The target was a helix-turn-helix transcriptional regulator from Mucilaginibacter.

Target sequence: MANHKKAEFAATDQDLSMVAKALSHPARIAIMRILAQHKHFTCGEIVEILPLAQPTVSHHLKELMDARLITVAIDGKKSLYDVNWPTWNRYTAQFENMLSAINNAEQKVG

Starting nanobody, numbered sequentially along the chain: QVQLVESGGGLVRPGGSLRLSCAASGSISSIRLAGWYRQAPGKQRELVARILSSGRADYADSVKGRFTISRDNAKNAVYLQMNSLKPEDTAVYYCNAFIDSREEFEYWGQGTQVTVSS

A model of the two together, with the target as the first chain:
């Protein structure tokens, strides 16, 4: 379950903030890029690709799971990681809306 | 600038073979993960094969036993040997790679056409 901040701010801004925090590390951006193209990777497979130790990769995977950007499935002793596409698609739509609104304000100035 | 360039596509009869090549140009350290994708007209792009820096490879069920992915680290190249080709294999084939470079992590080639015609 995503860690939801209390009601001083709109729910969409809380979602944007949580996703931005989850993506605020280059390793987590790299993990998302890998998993977008390659399904069912284990932590060990991701360690083969990234210049990071296994405990560090495991920490980053947990941060992404806590933000609900990725999912894990248990297959025997293996944990298989994949993008949480429904959540990812919802978050990117929210970011598009925010960016469009900000960009439109610049247009009014010019 | 790093670029991936695919080659080796073409027209072949069913049952024939082709070997695709994907070479990384520019200043790179290593290819960490590479894959071949294909996209037929009107279909979504699908992963066909992938290879890790260790040499371990995985394949889509539809190509297992017919296709072999390999790599040549000295040439910064990845290959897809396609045997027993079927009309269903007709697609544009794209190389995707995760590369240790200073500018970007993920690269895509421009694609190479493979046509299997009866």
């Amino acid at each position: 379950m995503a860690n939801h901040k209390k009601a001083e701010f709109a729910a969409t801004d809380q979602d944007l903030s949580m996703v931005a925090k989850a993506l605020s590390h280059p390793a987590r951006i790299a993990i998302m890029r890998i998993l977008a193209q390659h399904k069912h990777f284990t932590c060990g497979e991701i360690v083969e690709i990234l210049p990071l130790a296994q405990p560090t990769v495991s920490h980053h995977l947990k941060e992404l799971m806590d933000a609900r950007l990725i999912t894990v499935a248990i297959d025997g002793k293996k944990s298989l990681y994949d993008v949480n596409w429904p959540t990812w698609n919802r978050y990117t739509a929210q970011f598009e809306n925010m960016l469009s609104a900000i960009n439109n304000a610049e247009q009014k100035v010019g | 600038q790093v670029q991936l360039v695919e080659s080796g596509g073409g027209l072949v009869r069913p049952g024939g073979s082709l070997r695709l090549s994907c070479a990384a140009s520019g200043s790179i350290s290593s290819i960490r993960l590479a894959g071949w994708y294909r996209q037929a007209p009107g279909k979504q792009r699908e992963l066909v094969a992938r290879i890790l820096s260790s040499g371990r490879a995985d394949y889509a069920d539809s190509v297992k036993g017919r296709f072999t992915i390999s790599r040549d680290n000295a040439k910064n190249a990845v290959y897809l040997q396609m045997n027993s080709l079927k009309p269903e294999d007709t697609a544009v084939y794209y190389c995707n790679a995760f590369i240790d470079s200073r500018e970007e992590f993920e690269y895509w080639g421009q694609g190479t056409q493979v046509t299997v015609s009866s």

All structures and outcomes here were computed predictions, and no binding was measured.

## Trial 1: R56K

Judged against the starting design, R56K conferred improved predicted binding. In CDR2, arginine had lain against target E45 and formed a salt bridge with it. Lysine kept the bridge without the packing, suggesting that the positive charge was what mattered, and binder F105 picked up target I49. This design became the baseline.

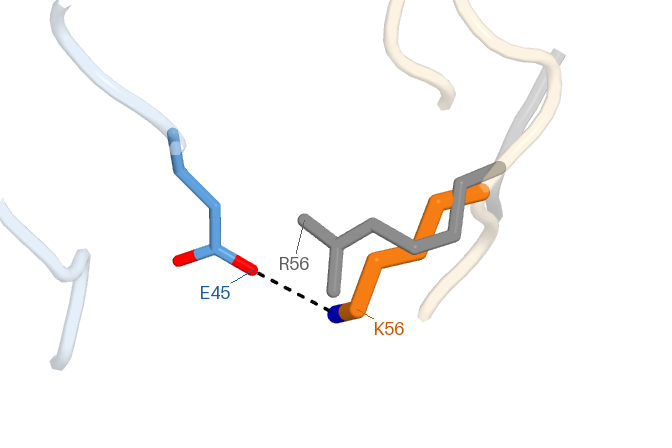
R56K beside target E45, with the old side chain in gray, the new one in orange and target residues in blue. These views use one predicted model apiece and draw its polar contacts as dashes; the text follows the consensus of the predictions, so the two can differ.

## Trial 2: R50E

The R50E form was predicted to grip the target far less tightly. This CDR2 arginine had rested on target H38 and F41 and hydrogen-bonded to the backbone of target K39. With glutamate, the binder had no reliable placement. The site probably depended on arginine's reach and its flat, hydrogen-donating tip.

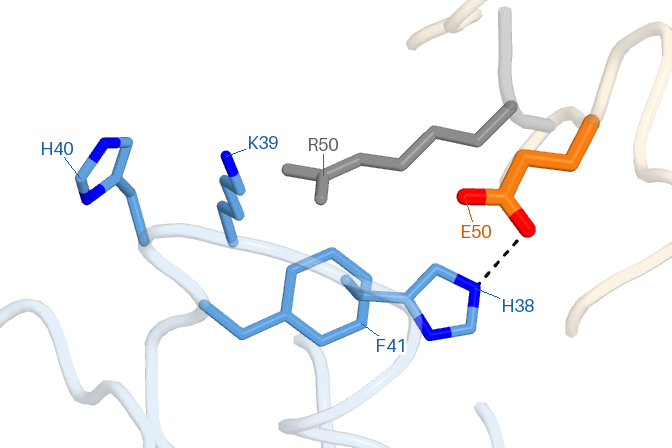
R50E with target H38, K39, H40 and F41.

## Trial 3: N96D+F98L

Next came N96D+F98L, both in CDR3, which hurt predicted binding badly. Position 96 only grazed target Q37 and H38, before and after. F98 had spanned target R33, I34 and Q37, whereas leucine reached only I34. Despite new contacts elsewhere, binder F105 left target I49 and L50, and binder E106 lost its salt bridge to target R33. Losing the broad ring was a plausible cause, though the aspartate could have contributed.

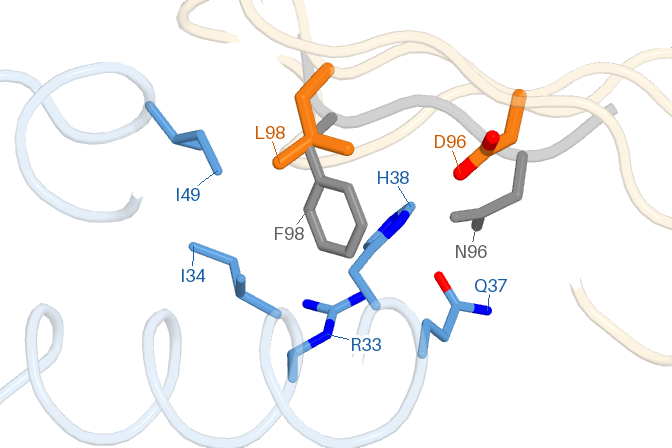
N96D+F98L with target R33, I34, Q37, H38 and I49.

## Trial 4: F98K+F105Y

Against the baseline, F98K+F105Y sharply diminished predicted binding. These CDR3 phenylalanines had together covered a largely nonpolar patch, with F105 on target A30, I34, I49 and L50. The binder now sat differently: K98 hydrogen-bonded to the backbone of target E48 and I49, and Y105 made no lasting contact. Those polar bonds apparently could not replace the lost packing.

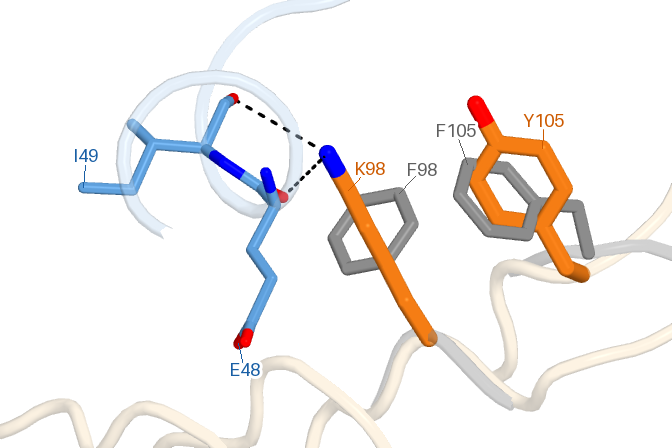
F98K+F105Y near target E48 and I49, with the old binder laid onto the new pose.

## Trial 5: F98Y

The F98Y form held the target less tightly in the prediction. Tyrosine kept target I34, reached H38 and hydrogen-bonded to the backbone of R33, but gave up phenylalanine's packing on target R33 and Q37. The added hydroxyl seemed to disturb a close fit, so a new hydrogen bond did not mean a better design.

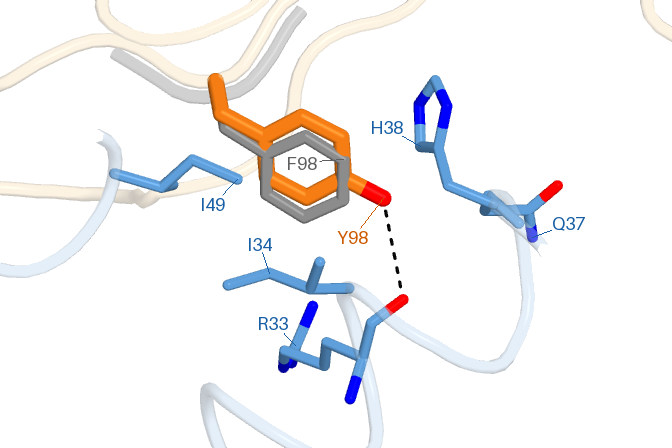
F98Y with target R33, I34, Q37, H38 and I49.

## Trial 6: D100L+S101E

Consider D100L+S101E, which helped predicted binding. Neither CDR3 position had made steady contact with the target, and E101 still made none. L100, however, settled against target P51, a natural nonpolar partner, and binder R32 gained a hydrogen bond to the backbone of target I49. Leucine offered the more visible explanation, but neither swap was tested alone. Both entered the baseline.

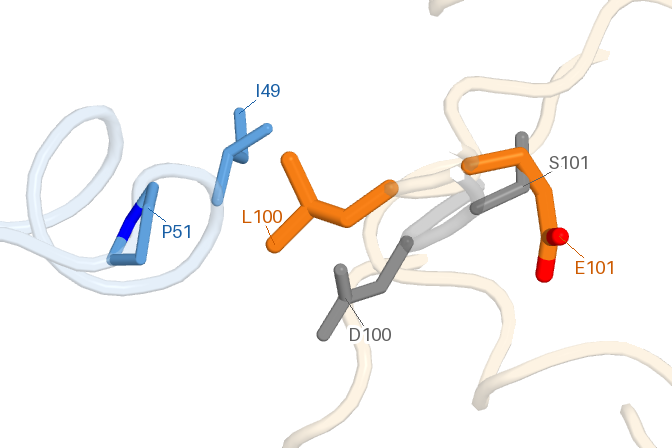
D100L+S101E with target I49 and P51.

## Trial 7: R32N+F105E

Compared with the new baseline, R32N+F105E greatly weakened predicted binding. R32 in CDR1 had lain on target I49 and bonded to its backbone, while F105 had covered the nonpolar patch. No dependable pose remained. A shorter side chain at 32 and a charge facing hydrophobic residues at 105 were both plausible causes.

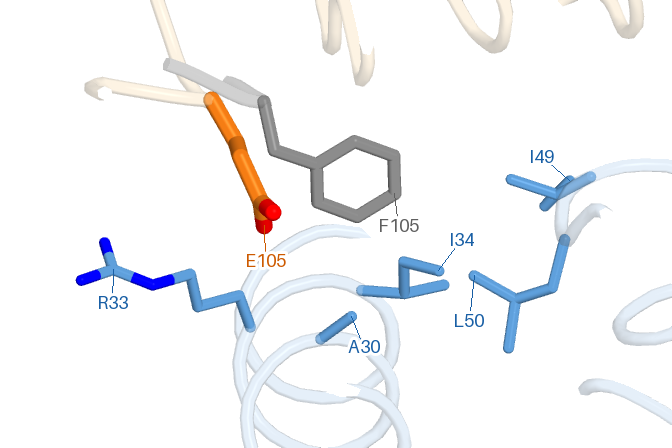
The F105E swap with target A30, R33, I34, I49 and L50.

## Trial 8: R50K+E106R

The R50K+E106R form had a much looser predicted grip, and its position on the target was uncertain. E106 in CDR3 had formed a salt bridge with target R33 and a hydrogen bond with Q37, so arginine there would face a like charge. K50 kept its charge but lacked the flat tip that probably suited target H38 and F41. Either swap could have been responsible.

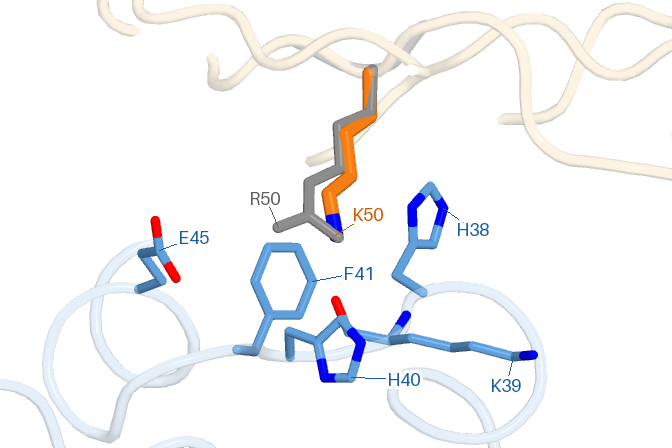
The R50K swap, laid onto the earlier pose, with target H38, K39, H40, F41 and E45.

## Trial 9: I99L

Turning to I99L, predicted binding was essentially unchanged. Neither side chain at this CDR3 position touched the target steadily, which fitted the neutral result. Binder R32 gained a hydrogen bond to the backbone of target E48 without evident benefit, and the baseline kept I99.

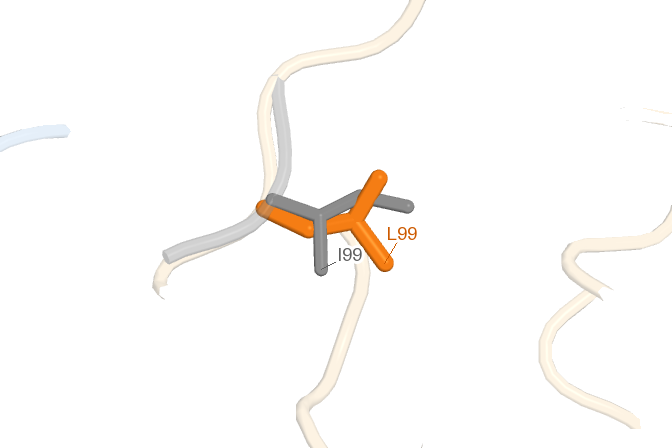
I99L, with no target residue close enough to be drawn.

## Trial 10: N96F

Relative to the baseline, N96F conferred much poorer predicted binding. In this baseline, N96 hydrogen-bonded to target H38, and phenylalanine leaned on that histidine instead. Binder R50 lost its packing on H38 and traded its bond to the target's K39 backbone for bonds at H38 and H40, while framework Y37 stopped packing on target Q37. The ring seemed to crowd its neighbours out of place.

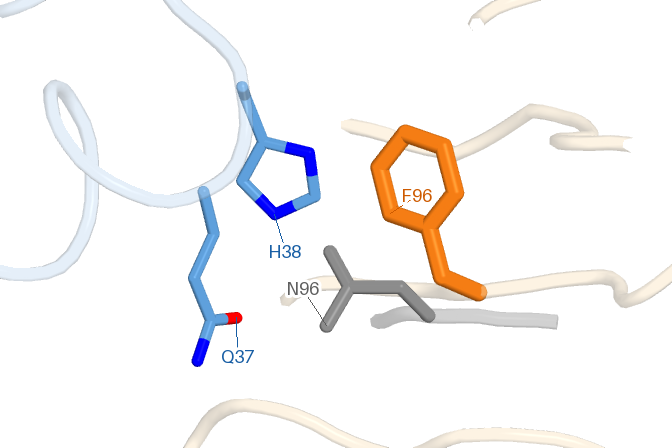
N96F with target Q37 and H38.

## Trial 11: L100Y+E106K

The L100Y+E106K form was expected to hold the target far more weakly. L100 had touched target P51 and E106 had engaged target R33 and Q37, but the variant found no convincing pose. Both charge reversals at 106 had thus accompanied large losses, consistent with repulsion from target R33, although each came with a second swap.

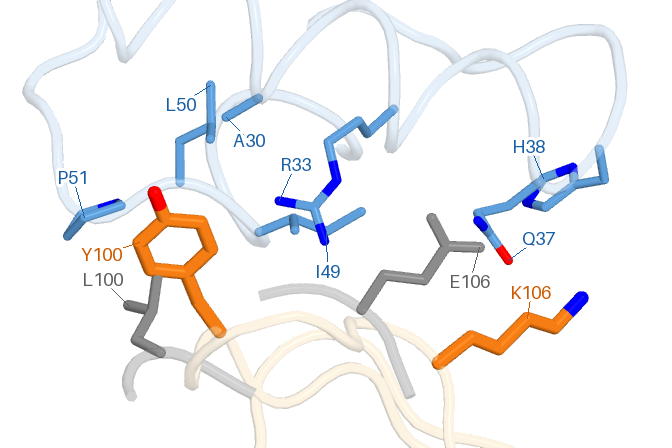
L100Y+E106K with nearby target residues, including R33, Q37 and P51.

## Trial 12: A34L

Now take A34L, which severely hurt predicted binding. This CDR1 alanine had only brushed target H38, yet leucine left the binder without a trustworthy placement. The contacts did not explain so large an effect. Perhaps the bigger side chain had no room among the binder's own residues.

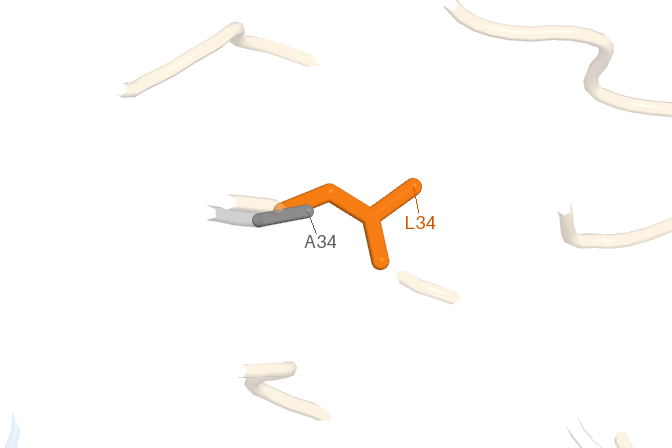
A34L laid onto the earlier pose, with no target residue close enough to be drawn.

## Trial 13: L33Y+S53E

Judged against the baseline, L33Y+S53E diminished predicted binding. L33 in CDR1 had fitted against target H38, F41 and I49, and tyrosine kept only the last two. Binder R50 gained a salt bridge to target E45 but lost F41 and the K39 backbone. Position 53 in CDR2 still only skimmed target E48, now with a like charge. Either the bulkier ring or that charge could have been costly.

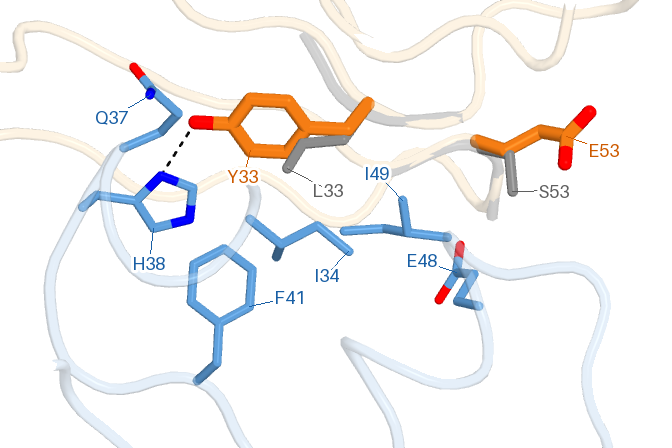
L33Y+S53E with nearby target residues, including H38, F41, E48 and I49.

## Trial 14: F98W+F105Y

The F98W+F105Y form gripped far less tightly in the prediction. Tryptophan kept target R33 and I34 but exchanged Q37 for I49. Y105 retained only target A30, losing I34, I49 and L50, and the salt bridge from binder E106 to target R33 disappeared. Aromatic character alone was apparently not enough for this pair, and size and polarity seemed to matter too.

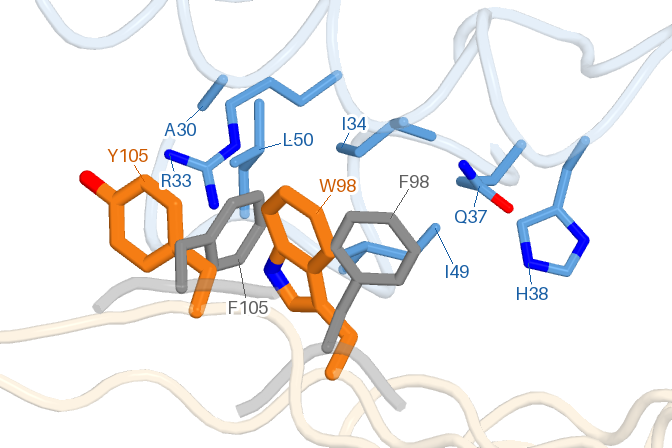
F98W+F105Y with nearby target residues, including A30, R33, I34, I49 and L50.

## Trial 15: L33M+N96D

As for L33M+N96D, it did heavy damage to predicted binding. Methionine stayed on target F41 and I49 but missed H38, and D96 lost asparagine's hydrogen bond to that same histidine. Binder E106 also lost its salt bridge to target R33, as in the other design containing N96D. That recurrence cast suspicion on the aspartate without isolating it.

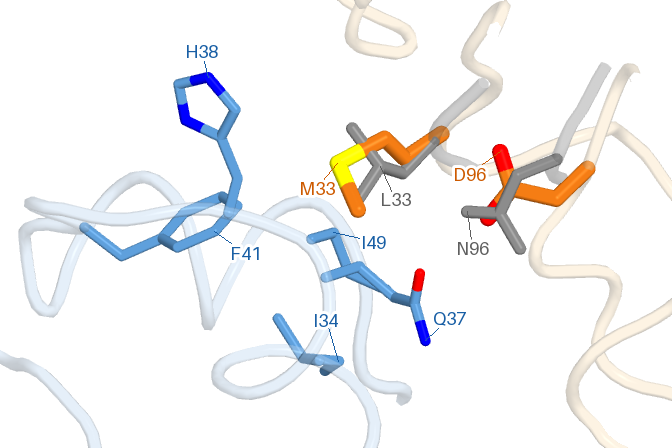
L33M+N96D with target I34, Q37, H38, F41 and I49.

## Trial 16: L33E+S53H

Against the baseline, L33E+S53H markedly reduced predicted binding, and no pose could be assigned with confidence. Glutamate put a charge where leucine had met target H38, F41 and I49, a largely nonpolar setting. That seemed a likelier cause than histidine at 53, where serine had hardly reached target E48, but the two effects were not separated.

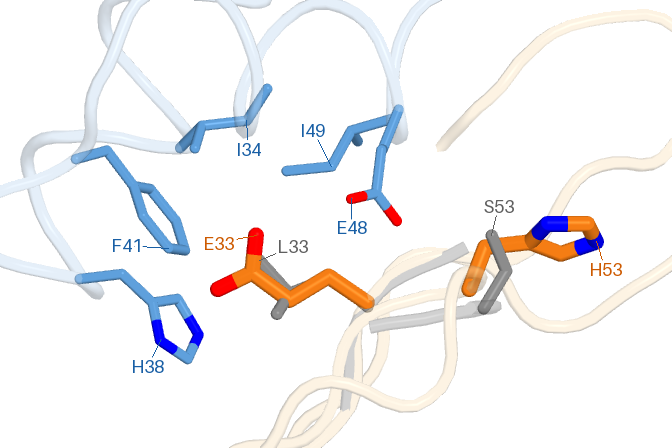
L33E+S53H, laid onto the earlier pose, with target I34, H38, F41, E48 and I49.

## Trial 17: I28V+S53I

The I28V+S53I form was predicted to grip more tightly. Position 28 in CDR1 had no steady target contact with either residue, and I53, like serine, only grazed target E48. Binder R32 moved its hydrogen bond from the backbone of target I49 to that of E48. These small changes did not clearly explain the gain. Both swaps were carried into the baseline.

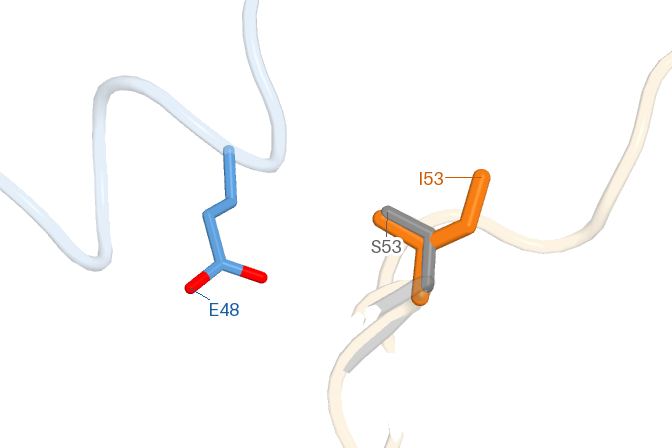
The S53I swap beside target E48.

## Trial 18: I99L+E103L

Then came I99L+E103L, which hurt predicted binding greatly. L99 again stayed clear of the target. L103 in CDR3 reached target P51, where glutamate had made no steady contact, but binder F105 came away from target I34, I49 and L50. Since I99L alone had been neutral in an earlier baseline, E103L was the likelier cause, apparently buying a peripheral contact at the expense of central ones.

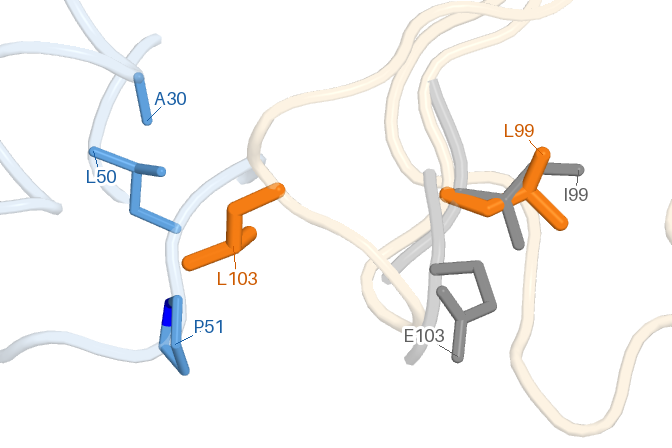
I99L+E103L near target A30, L50 and P51, with the old binder laid onto the new pose.

## Trial 19: S54L+F98Y

Compared with the baseline, S54L+F98Y lowered predicted binding. S54 in CDR2 had hydrogen-bonded to target E48 through both backbone and side chain, whereas leucine merely rested against it. Y98 again bonded to the target's R33 backbone and left Q37, and binder E106 lost its hydrogen bond to Q37. F98Y had already been unfavorable alone, so the cost of S54L remained uncertain.

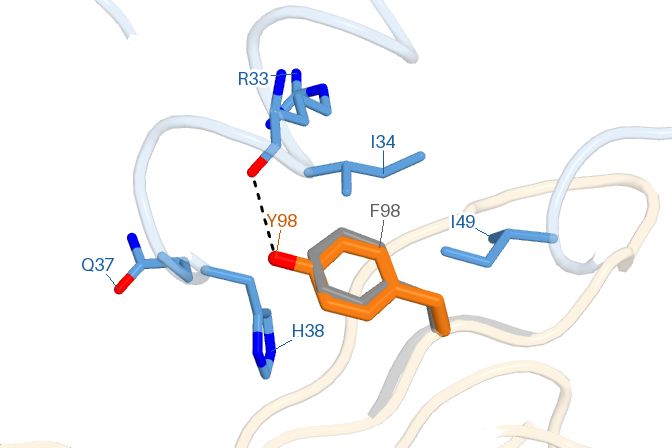
The F98Y swap with target R33, I34, Q37, H38 and I49.

## The final design and the target's preferences

The best design overall came from trial 17 and carried I28V+S53I+R56K+D100L+S101E. It was predicted to bind far better than the start, with a confidently modelled interface.

Final sequence: QVQLVESGGGLVRPGGSLRLSCAASGSVSSIRLAGWYRQAPGKQRELVARILISGKADYADSVKGRFTISRDNAKNAVYLQMNSLKPEDTAVYYCNAFILEREEFEYWGQGTQVTVSS

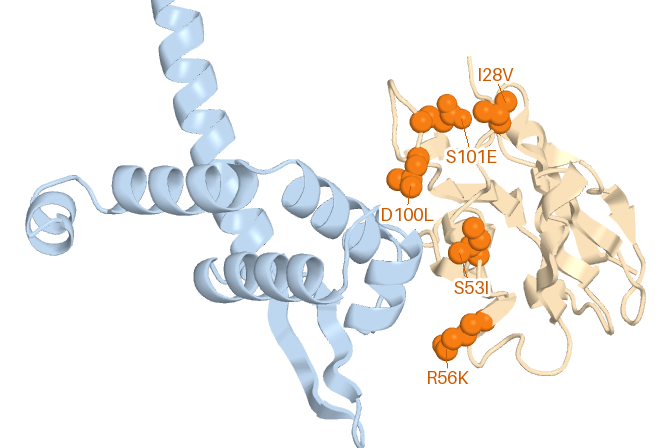
The final complex, with the target in pale blue, the binder in pale orange and side chains that differ from the start as orange spheres.

The predictions favored keeping the centre of the interface intact. Phenylalanine suited binder position 98, against target R33, I34 and Q37, and position 105, against target A30, I34, I49 and L50. Binder L33 and R50 covered target H38 and F41, with the arginine also bonding to the K39 backbone. Every design that altered one of these four positions fared worse, though most carried a second swap. The predictions also favored a small alanine at binder position 34 and a neutral, polar asparagine at 96.

Around that centre, the favored design placed binder E106 opposite target R33 and binder K56 opposite target E45. Binder S54 hydrogen-bonded to target E48, and binder R32 lay along target I49. Framework Y37 and W108 met target Q37, and framework L47 met target H38, though none of these three was varied. The predicted gains came at the edges, from lysine at 56 and from paired swaps that included leucine at 100, against target P51, and isoleucine at 53.

The predictions argued against charge on the nonpolar patches, a positive residue facing target R33, and extra bulk at 34 or 96. They also disfavored new hydrogen bonds or outlying contacts that came at the cost of the two phenylalanines' packing.